A protein surface that mixes charged side chains with hydrophobic ones poses a double problem. A binder has to cover the greasy parts while finding a partner for each charge or backbone polar group it cuts off from water. Our example is a TonB family protein from Accumulibacter sp., where arginines and aspartates lie among leucines and phenylalanines on strands, loops and helices.

The target sequence, possibly a single domain: MYGGAAAREVDAADSRSGAATPGTAISADDLRQYRVDLAIASRRFKRYPVLARERGWEGRVEVAVTVSAWQPRPQLSLFRSSGHAALDQQAVAMLEQASASTALPAGLKGRDFRLLLPVDFMLDDDR

The starting antibody Fv: VH: EVKLVESGPELKKPGETVKISCKASGFTITDYMMNWVKQAPGKGLKWMGWIYLGTDRLTYADDFKGRFAFSLETSASTAYLQINNLKNEDTATYFCARLDIVLWTTDYWGQGTTLTVSS VL: DIVMTQAPATLSVTPGDRVSLSCRASQSIGSILYWYQQKSHESPRLLLKYASRLVSGIPSRFSGSGSGSDFTLTINSVEPEDVGMYYCQNNYTALFTFGGGTKLEIK

Co-folded model of the target and the binder:
């Protein structure tokens, strides 16, 4: 893994199991697996932007992954900025690429939900 | 049964402090964020921010950074809104409302707490 | 912040009318828009989620449409009990925002 910073692991306590529509509860196991799969897939696309490294910019980006029953592909968007557009753009781009290569578990297909995935950019983590 | 029960009406003077409570029951609170929403008399809904009921993670709307503090007492399943150095413009009804962190819907609201600040 | 603009501010109608309430976002928010009804002296009630998905228990005369930045709440045939305020809201980012509201009243 190059560029130092990695997406933070999403705590299982941040997701709710069994809370979906009647008879079609969203599985906590499916949500955890999808988060893990996205995090793993995203590692190879993570790059510390050159300008951000030169300027010493660090921060957390929160990216929303929105899945809709009416669209087959997840939609990626900036949920919370790090304060630096270069970091924000990289975080969204890396998760867009990860989502293109990450299959939805069968239990999440046709469902509406949104996940938050944090991406941390920390120069001290670049060893 | 889901319940969000807010503390009763408050009458305060400028400069005082108030702490409004929102007691949650009938659901696993760590699956939710708690929104706080202000509604001044005759005015619309104004989002104040949210606090995640599983940790100290929170967000304030810009207009509510400073004199406003969200907190959580997990053992009591109770979220709090504290307003310091009260001003007349703080006169409003304050709602708590839960936000599902998976579905991202705000599907249940407290009954509201009316705060009157007058000299 | 994403500014939500609702129009009209007040809508006076006759029972049975088909009415439409407008909500515009200052940037694209996809379908991440919610509609609430607030009757006098009550808490808000969620009507529609994701712009167009009717919440369980809400009468089918309510419907929603739109995506991106322009959204509409439609009441197919207004009933007297529909009097109240209607708010749109987005949570596209961490900074949630409500529209200014539309007051629905009966002539």

Every structure and binding effect here comes from computation rather than measurement, and may be mistaken. Antibody residues are marked VH or VL and numbered sequentially along each chain; unmarked residues are the target's. Each variant is built on and compared with the reference, the best design so far.

We begin with VH Tyr52→Phe + VH Asp100→Met. The tyrosine, in CDR-H2, has no steady target contact, while the aspartate, in CDR-H3, forms a salt bridge with Arg16. Predicted affinity is far lower, and no reliable bound structure emerges. Methionine cannot pair with arginine's charge, a plausible cost, though the lost tyrosine hydroxyl may also matter.

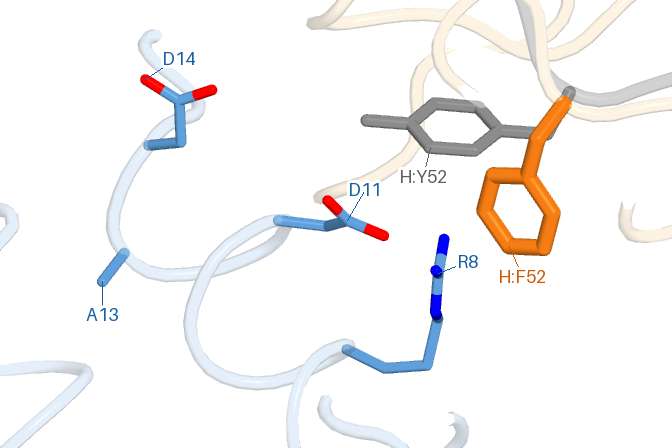
VH Tyr52→Phe near Arg8, Asp11, Ala13 and Asp14, with the old side chain gray, the new one orange and target residues blue. These views use one predicted model apiece and draw its polar contacts as dashes; the description keeps to bonds found in a majority of the models.

In VH Tyr32→Arg + VL Tyr50→Ser, the first tyrosine, in CDR-H1, makes no lasting contact, and the second, in CDR-L2, rests against Asp112. Computed binding goes down sharply, leaving the antibody's placement uncertain. Serine is probably too small to replace the ring's surface, but the added charge could share the blame.

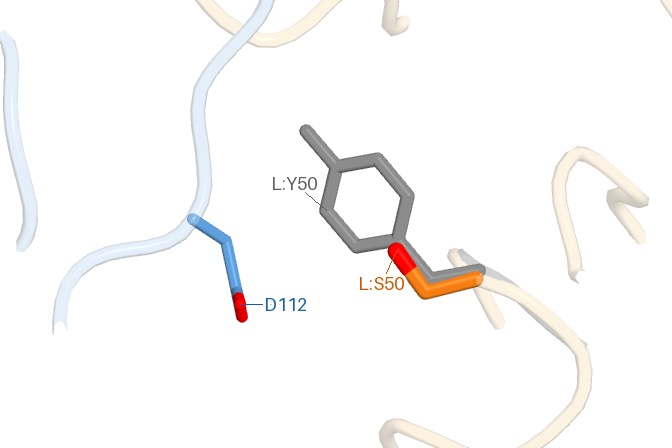
VL Tyr50→Ser beside Asp112.

VH Asp100→Asn + VL Asn91→Asp swaps an acid and an amide. VH Asp100 pairs with Arg16, and VL Asn91 in CDR-L3 hydrogen-bonds to Arg114 through both backbone and side chain. The swap is predicted to destabilize the complex severely, and yields no dependable model. Similar shapes can hide different chemistry: asparagine lacks the charge for a salt bridge, and aspartate lacks the amide's hydrogen-bond donor. Either loss could count.

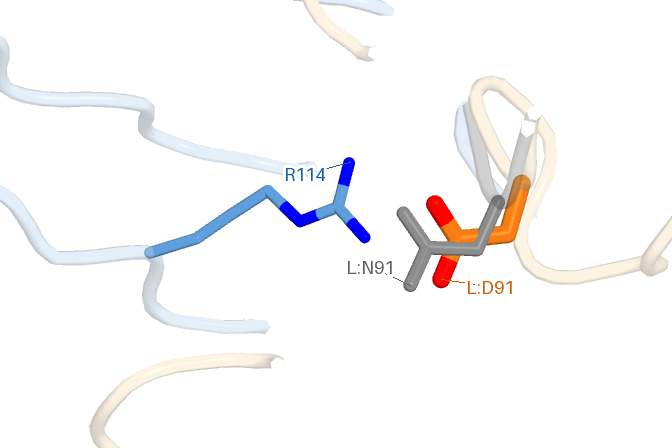
VL Asn91→Asp beside Arg114.

VL Ser31→Asn alters a CDR-L1 residue with no steady hold on the target. Predicted affinity decreases greatly, and the binding mode becomes unclear. The contacts do not explain this.

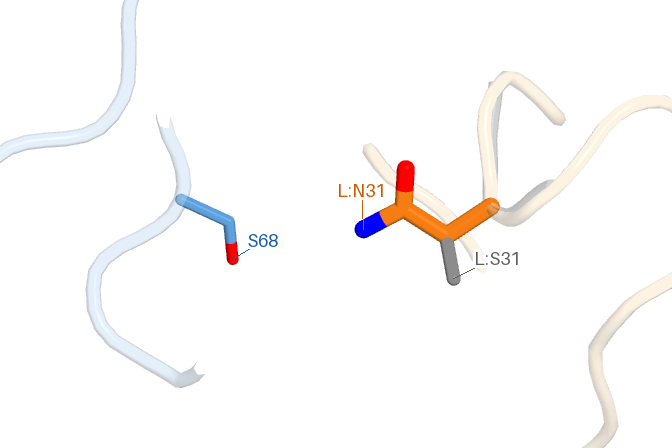
VL Ser31→Asn near Ser68.

Next comes VH Trp104→Glu + VL Tyr92→Ile. The CDR-H3 tryptophan lies against Phe79, Arg114 and Leu116 and hydrogen-bonds to the Arg114 backbone; the CDR-L3 tyrosine covers Ser77. Predicted affinity is much lower, with no trustworthy complex. Glutamate offers neither the indole's broad hydrophobic face nor its NH donor, making it the likelier culprit, although the two mutations are not separated.

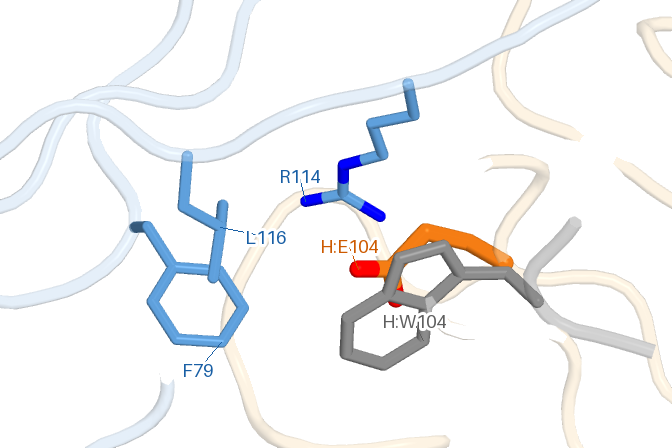
VH Trp104→Glu among Phe79, Arg114 and Leu116.

VL Gly30→Asn adds a side chain in CDR-L1 where there is no regular target contact. Computed binding goes down steeply, and the antibody finds no clear position. No lost contact accounts for it; perhaps the loop needs glycine's backbone freedom.

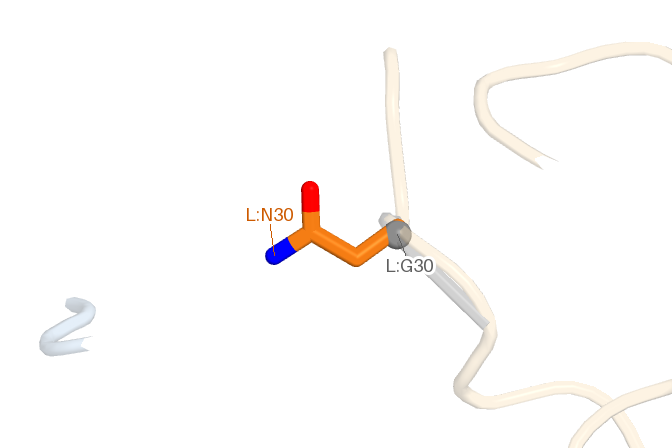
VL Gly30→Asn, with no target residue close enough to draw.

Consider VH Arg57→Tyr + VL Ile32→Arg. The CDR-H2 arginine forms a salt bridge with Glu62 but sits near the like charge of Arg80, and the CDR-L1 isoleucine leans on Thr66. The pair is predicted to destabilize the complex greatly, and its geometry is unresolved. A long cation may fit poorly in the isoleucine's place at this arginine-rich site, or the new ring may be awkward.

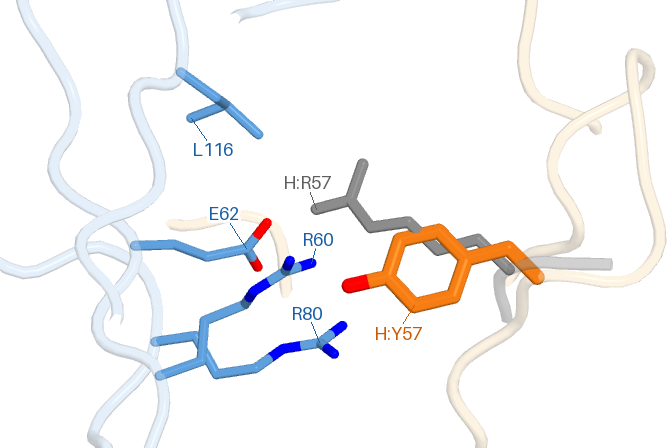
VH Arg57→Tyr with Arg60, Glu62, Arg80 and Leu116.

VH Arg57→His + VL Ala94→Asp replaces the same arginine along with a CDR-L3 alanine that fits against Phe79 and Arg80 and shares a backbone hydrogen bond with Phe79. Predicted affinity decreases sharply, without a credible bound arrangement. Burying a carboxylate against phenylalanine could be costly even with an arginine nearby; the histidine's part is unknown.

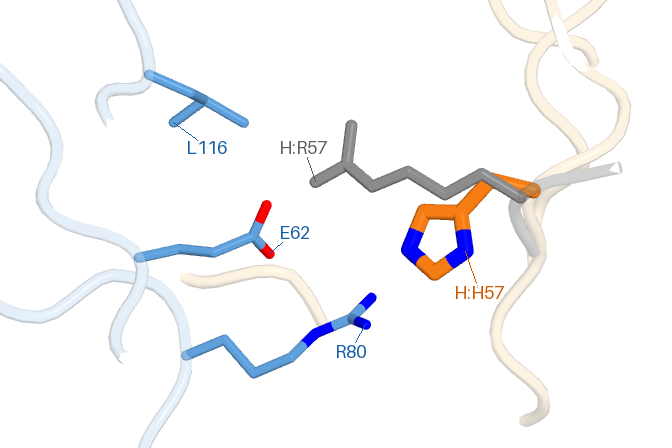
VH Arg57→His with Glu62, Arg80 and Leu116.

In VH Val102→Pro + VL Arg53→Lys, the CDR-H3 valine contacts Arg16 and Leu31 and bonds backbone to backbone with Arg114, while the CDR-L2 arginine pairs with Asp112. Computed binding goes far down, and no firm model results. Lysine keeps the charge, whereas proline has no backbone NH and restricts the loop's shape, so suspicion falls mainly on proline.

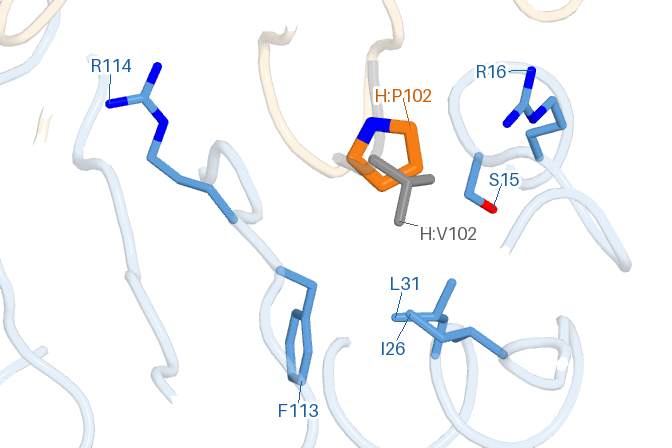
VH Val102→Pro with Arg16, Leu31, Phe113 and Arg114.

VH Ile101→Val + VL Ser31→Asn trims a CDR-H3 residue that grazes Arg114 and revisits the noncontacting serine. Predicted affinity is higher, and this becomes the reference. VH Val101 still grazes Arg114, and VL Asn31 just reaches Ser68. Since the asparagine alone fared so poorly, the valine makes the difference in this background, although these faint contacts do not show how.

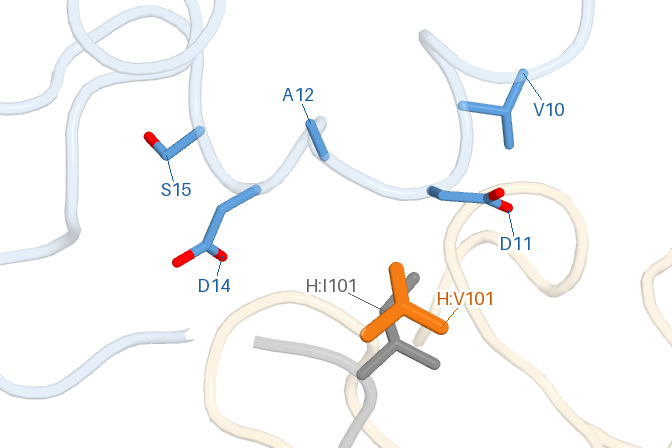
VH Ile101→Val near Val10, Asp11, Ala12, Asp14 and Ser15.

With VL Ser52→Val + VL Tyr92→Arg, we change a CDR-L2 serine that brushes Trp70 and the tyrosine covering Ser77. Predicted affinity is far lower, and the docking is indeterminate. Both replacements of VL Tyr92 remove its ring, which suggests that flat surface is useful, but neither comes alone.

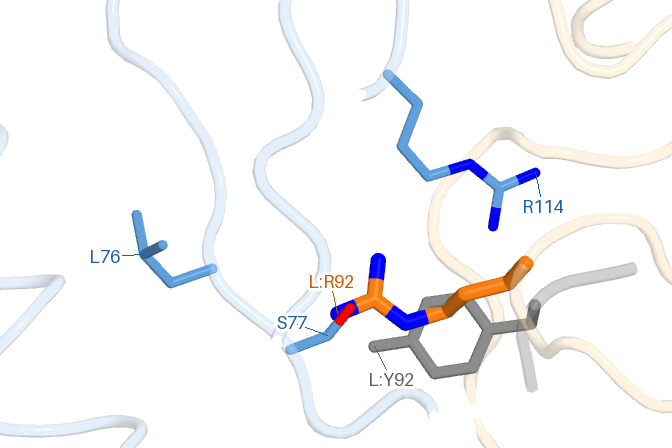
VL Tyr92→Arg with Leu76, Ser77 and Arg114.

VL Val55→Glu puts a charge at a CDR-L2 position without steady target contacts. Computed binding is essentially unchanged, so the reference stays. The antibody shifts, but the glutamate gains no lasting partner and presumably contributes little.

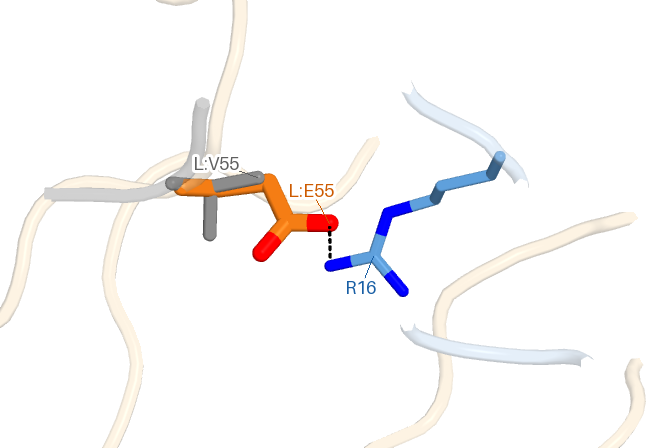
VL Val55→Glu near Arg16.

VL Gly30→Glu + VL Asn31→Ser replaces the noncontacting glycine and restores serine where asparagine brushes Ser68. This is predicted to destabilize the complex badly, with no convincing bound structure. A need for glycine would fit both variants at VL position 30, though the reversion may contribute.

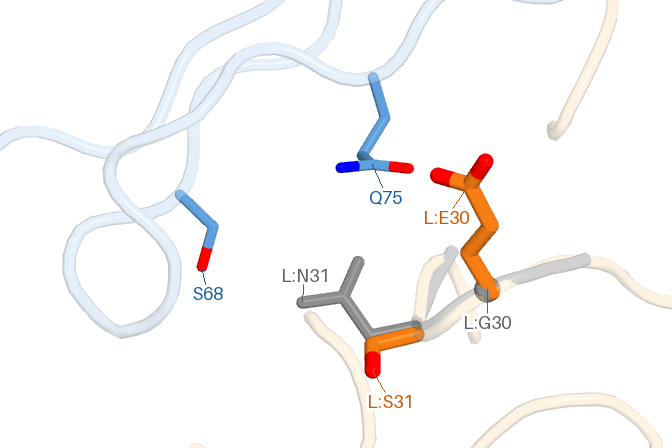
VL Gly30→Glu + VL Asn31→Ser near Ser68 and Gln75.

VH Met33→Arg changes a CDR-H1 residue that has no consistent contact with the target. Predicted affinity increases, and the arginine is carried into the reference. It only skims Leu116, but the antibody repositions and VL Ile32 now presses against Arg114. The benefit therefore seems indirect, arising from a better fit elsewhere.

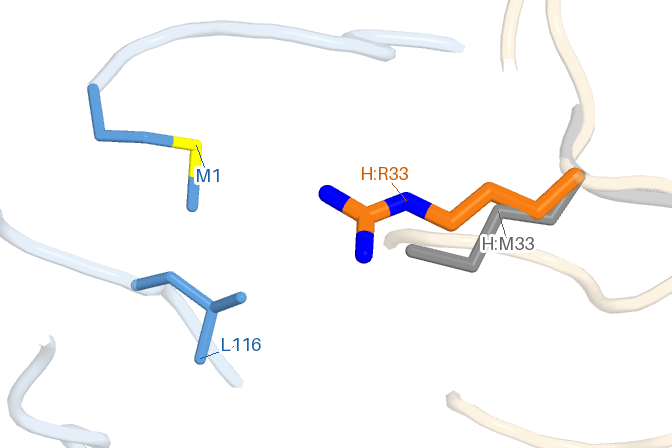
VH Met33→Arg with Met1 and Leu116.

Take VH Phe27→Trp + VL Asn91→Phe. The CDR-H1 phenylalanine has no steady target contact, while the asparagine holds Arg114 by two routes. Computed binding goes down a long way, and the antibody binds in a different orientation in the model. VH Trp27 finds no partner, and VL Phe91 keeps only the backbone hydrogen bond. Together with the earlier aspartate, this suggests that the amide matters, though both variants carry another mutation.

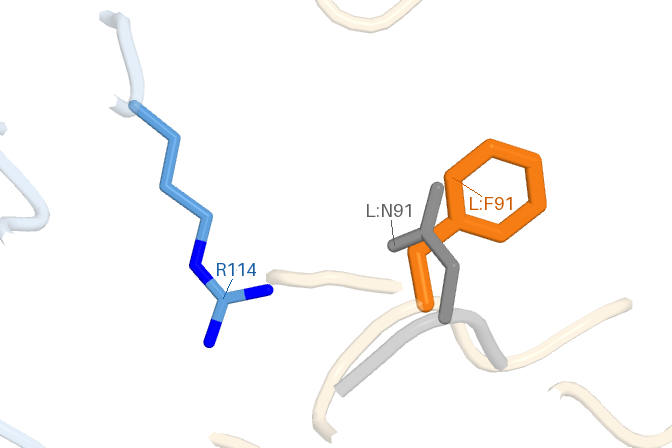
VL Asn91→Phe beside Arg114.

VH Thr55→Met + VH Arg57→Gln alters two CDR-H2 residues. The threonine makes no stable contact, and the arginine, in the current reference, pairs with Glu62 while lying close to Arg60. The combination is predicted to stabilize the complex and becomes the reference. The antibody shifts, VH Met55 settles against Asp14, and VH Gln57 has no steady partner. New packing and relief of charge repulsion may together outweigh the lost salt bridge. Losing that bridge is thus unlikely to explain the tyrosine and histidine results by itself.

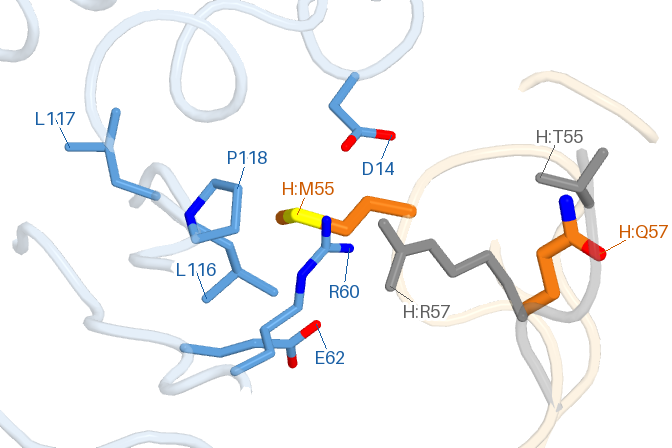
VH Thr55→Met + VH Arg57→Gln with Asp14, Arg60, Glu62 and Leu116.

VH Thr30→Trp + VL Thr93→Phe enlarges two threonines, one in CDR-H1 grazing Arg16 and one in CDR-L3 grazing Leu78 and Phe79. Predicted affinity decreases greatly, and the complex cannot be modelled with assurance. Either ring may crowd the interface, particularly beside the backbone bond made by VL Ala94.

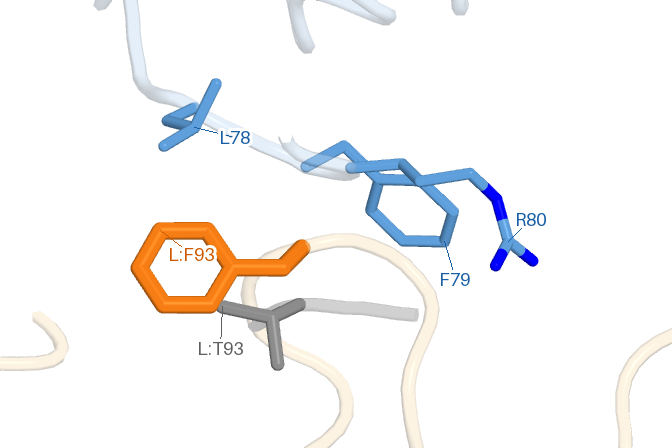
VL Thr93→Phe with Leu78, Phe79 and Arg80.

The best design carries VH Met33→Arg + VH Thr55→Met + VH Arg57→Gln + VH Ile101→Val + VL Ser31→Asn. Its predicted affinity is far higher than the starting antibody's, and its interface is modelled with confidence.

Its sequences are: VH: EVKLVESGPELKKPGETVKISCKASGFTITDYRMNWVKQAPGKGLKWMGWIYLGMDQLTYADDFKGRFAFSLETSASTAYLQINNLKNEDTATYFCARLDVVLWTTDYWGQGTTLTVSS VL: DIVMTQAPATLSVTPGDRVSLSCRASQSIGNILYWYQQKSHESPRLLLKYASRLVSGIPSRFSGSGSGSDFTLTINSVEPEDVGMYYCQNNYTALFTFGGGTKLEIK

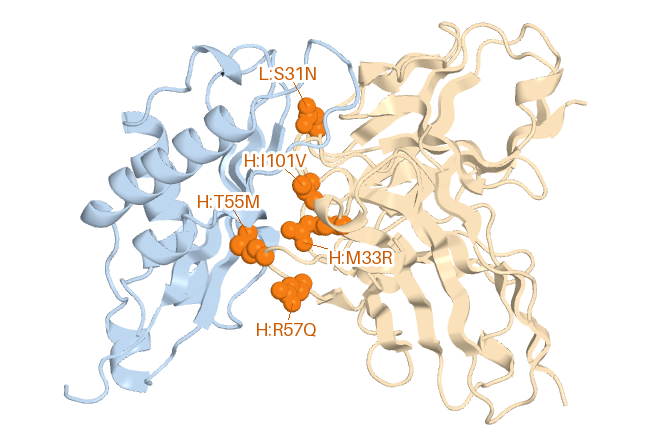
The final complex, with the target pale blue, the antibody pale orange and side chains that differ from the start as orange spheres.

What does this target want? The predictions favor a binder organized around Arg114 and Phe79. A large aromatic donor, VH Trp104, covers both along with Leu116 and bonds to the Arg114 backbone. VL Asn91 supplies an amide to Arg114, and VL Ile32 a hydrophobic surface. Compact VH Val102 and VL Ala94 make backbone hydrogen bonds to Arg114 and Phe79 respectively, with the valine also touching Ser17 and Leu31. Around them, VL Tyr50 and VL Arg53 give Asp112 a ring and a positive charge, VL Tyr92 covers Ser77, VH Thr59 hydrogen-bonds to Arg80, and VH Met55 reaches Asp14.

The predictions also favor arginine at VH 33, neutral glutamine at VH 57 alongside the methionine, valine at VH 101 alongside VL Asn31, and glycine at VL 30. VH Asp100 is prudent to keep, although its salt bridge is not among the final design's main contacts. With the caution that most evidence comes from paired mutations, they argue against acids at the hydrophobic contacts, proline where the backbone bonds to the target, stripping away the contacting rings, and bulky aromatics in place of the threonines at the rim.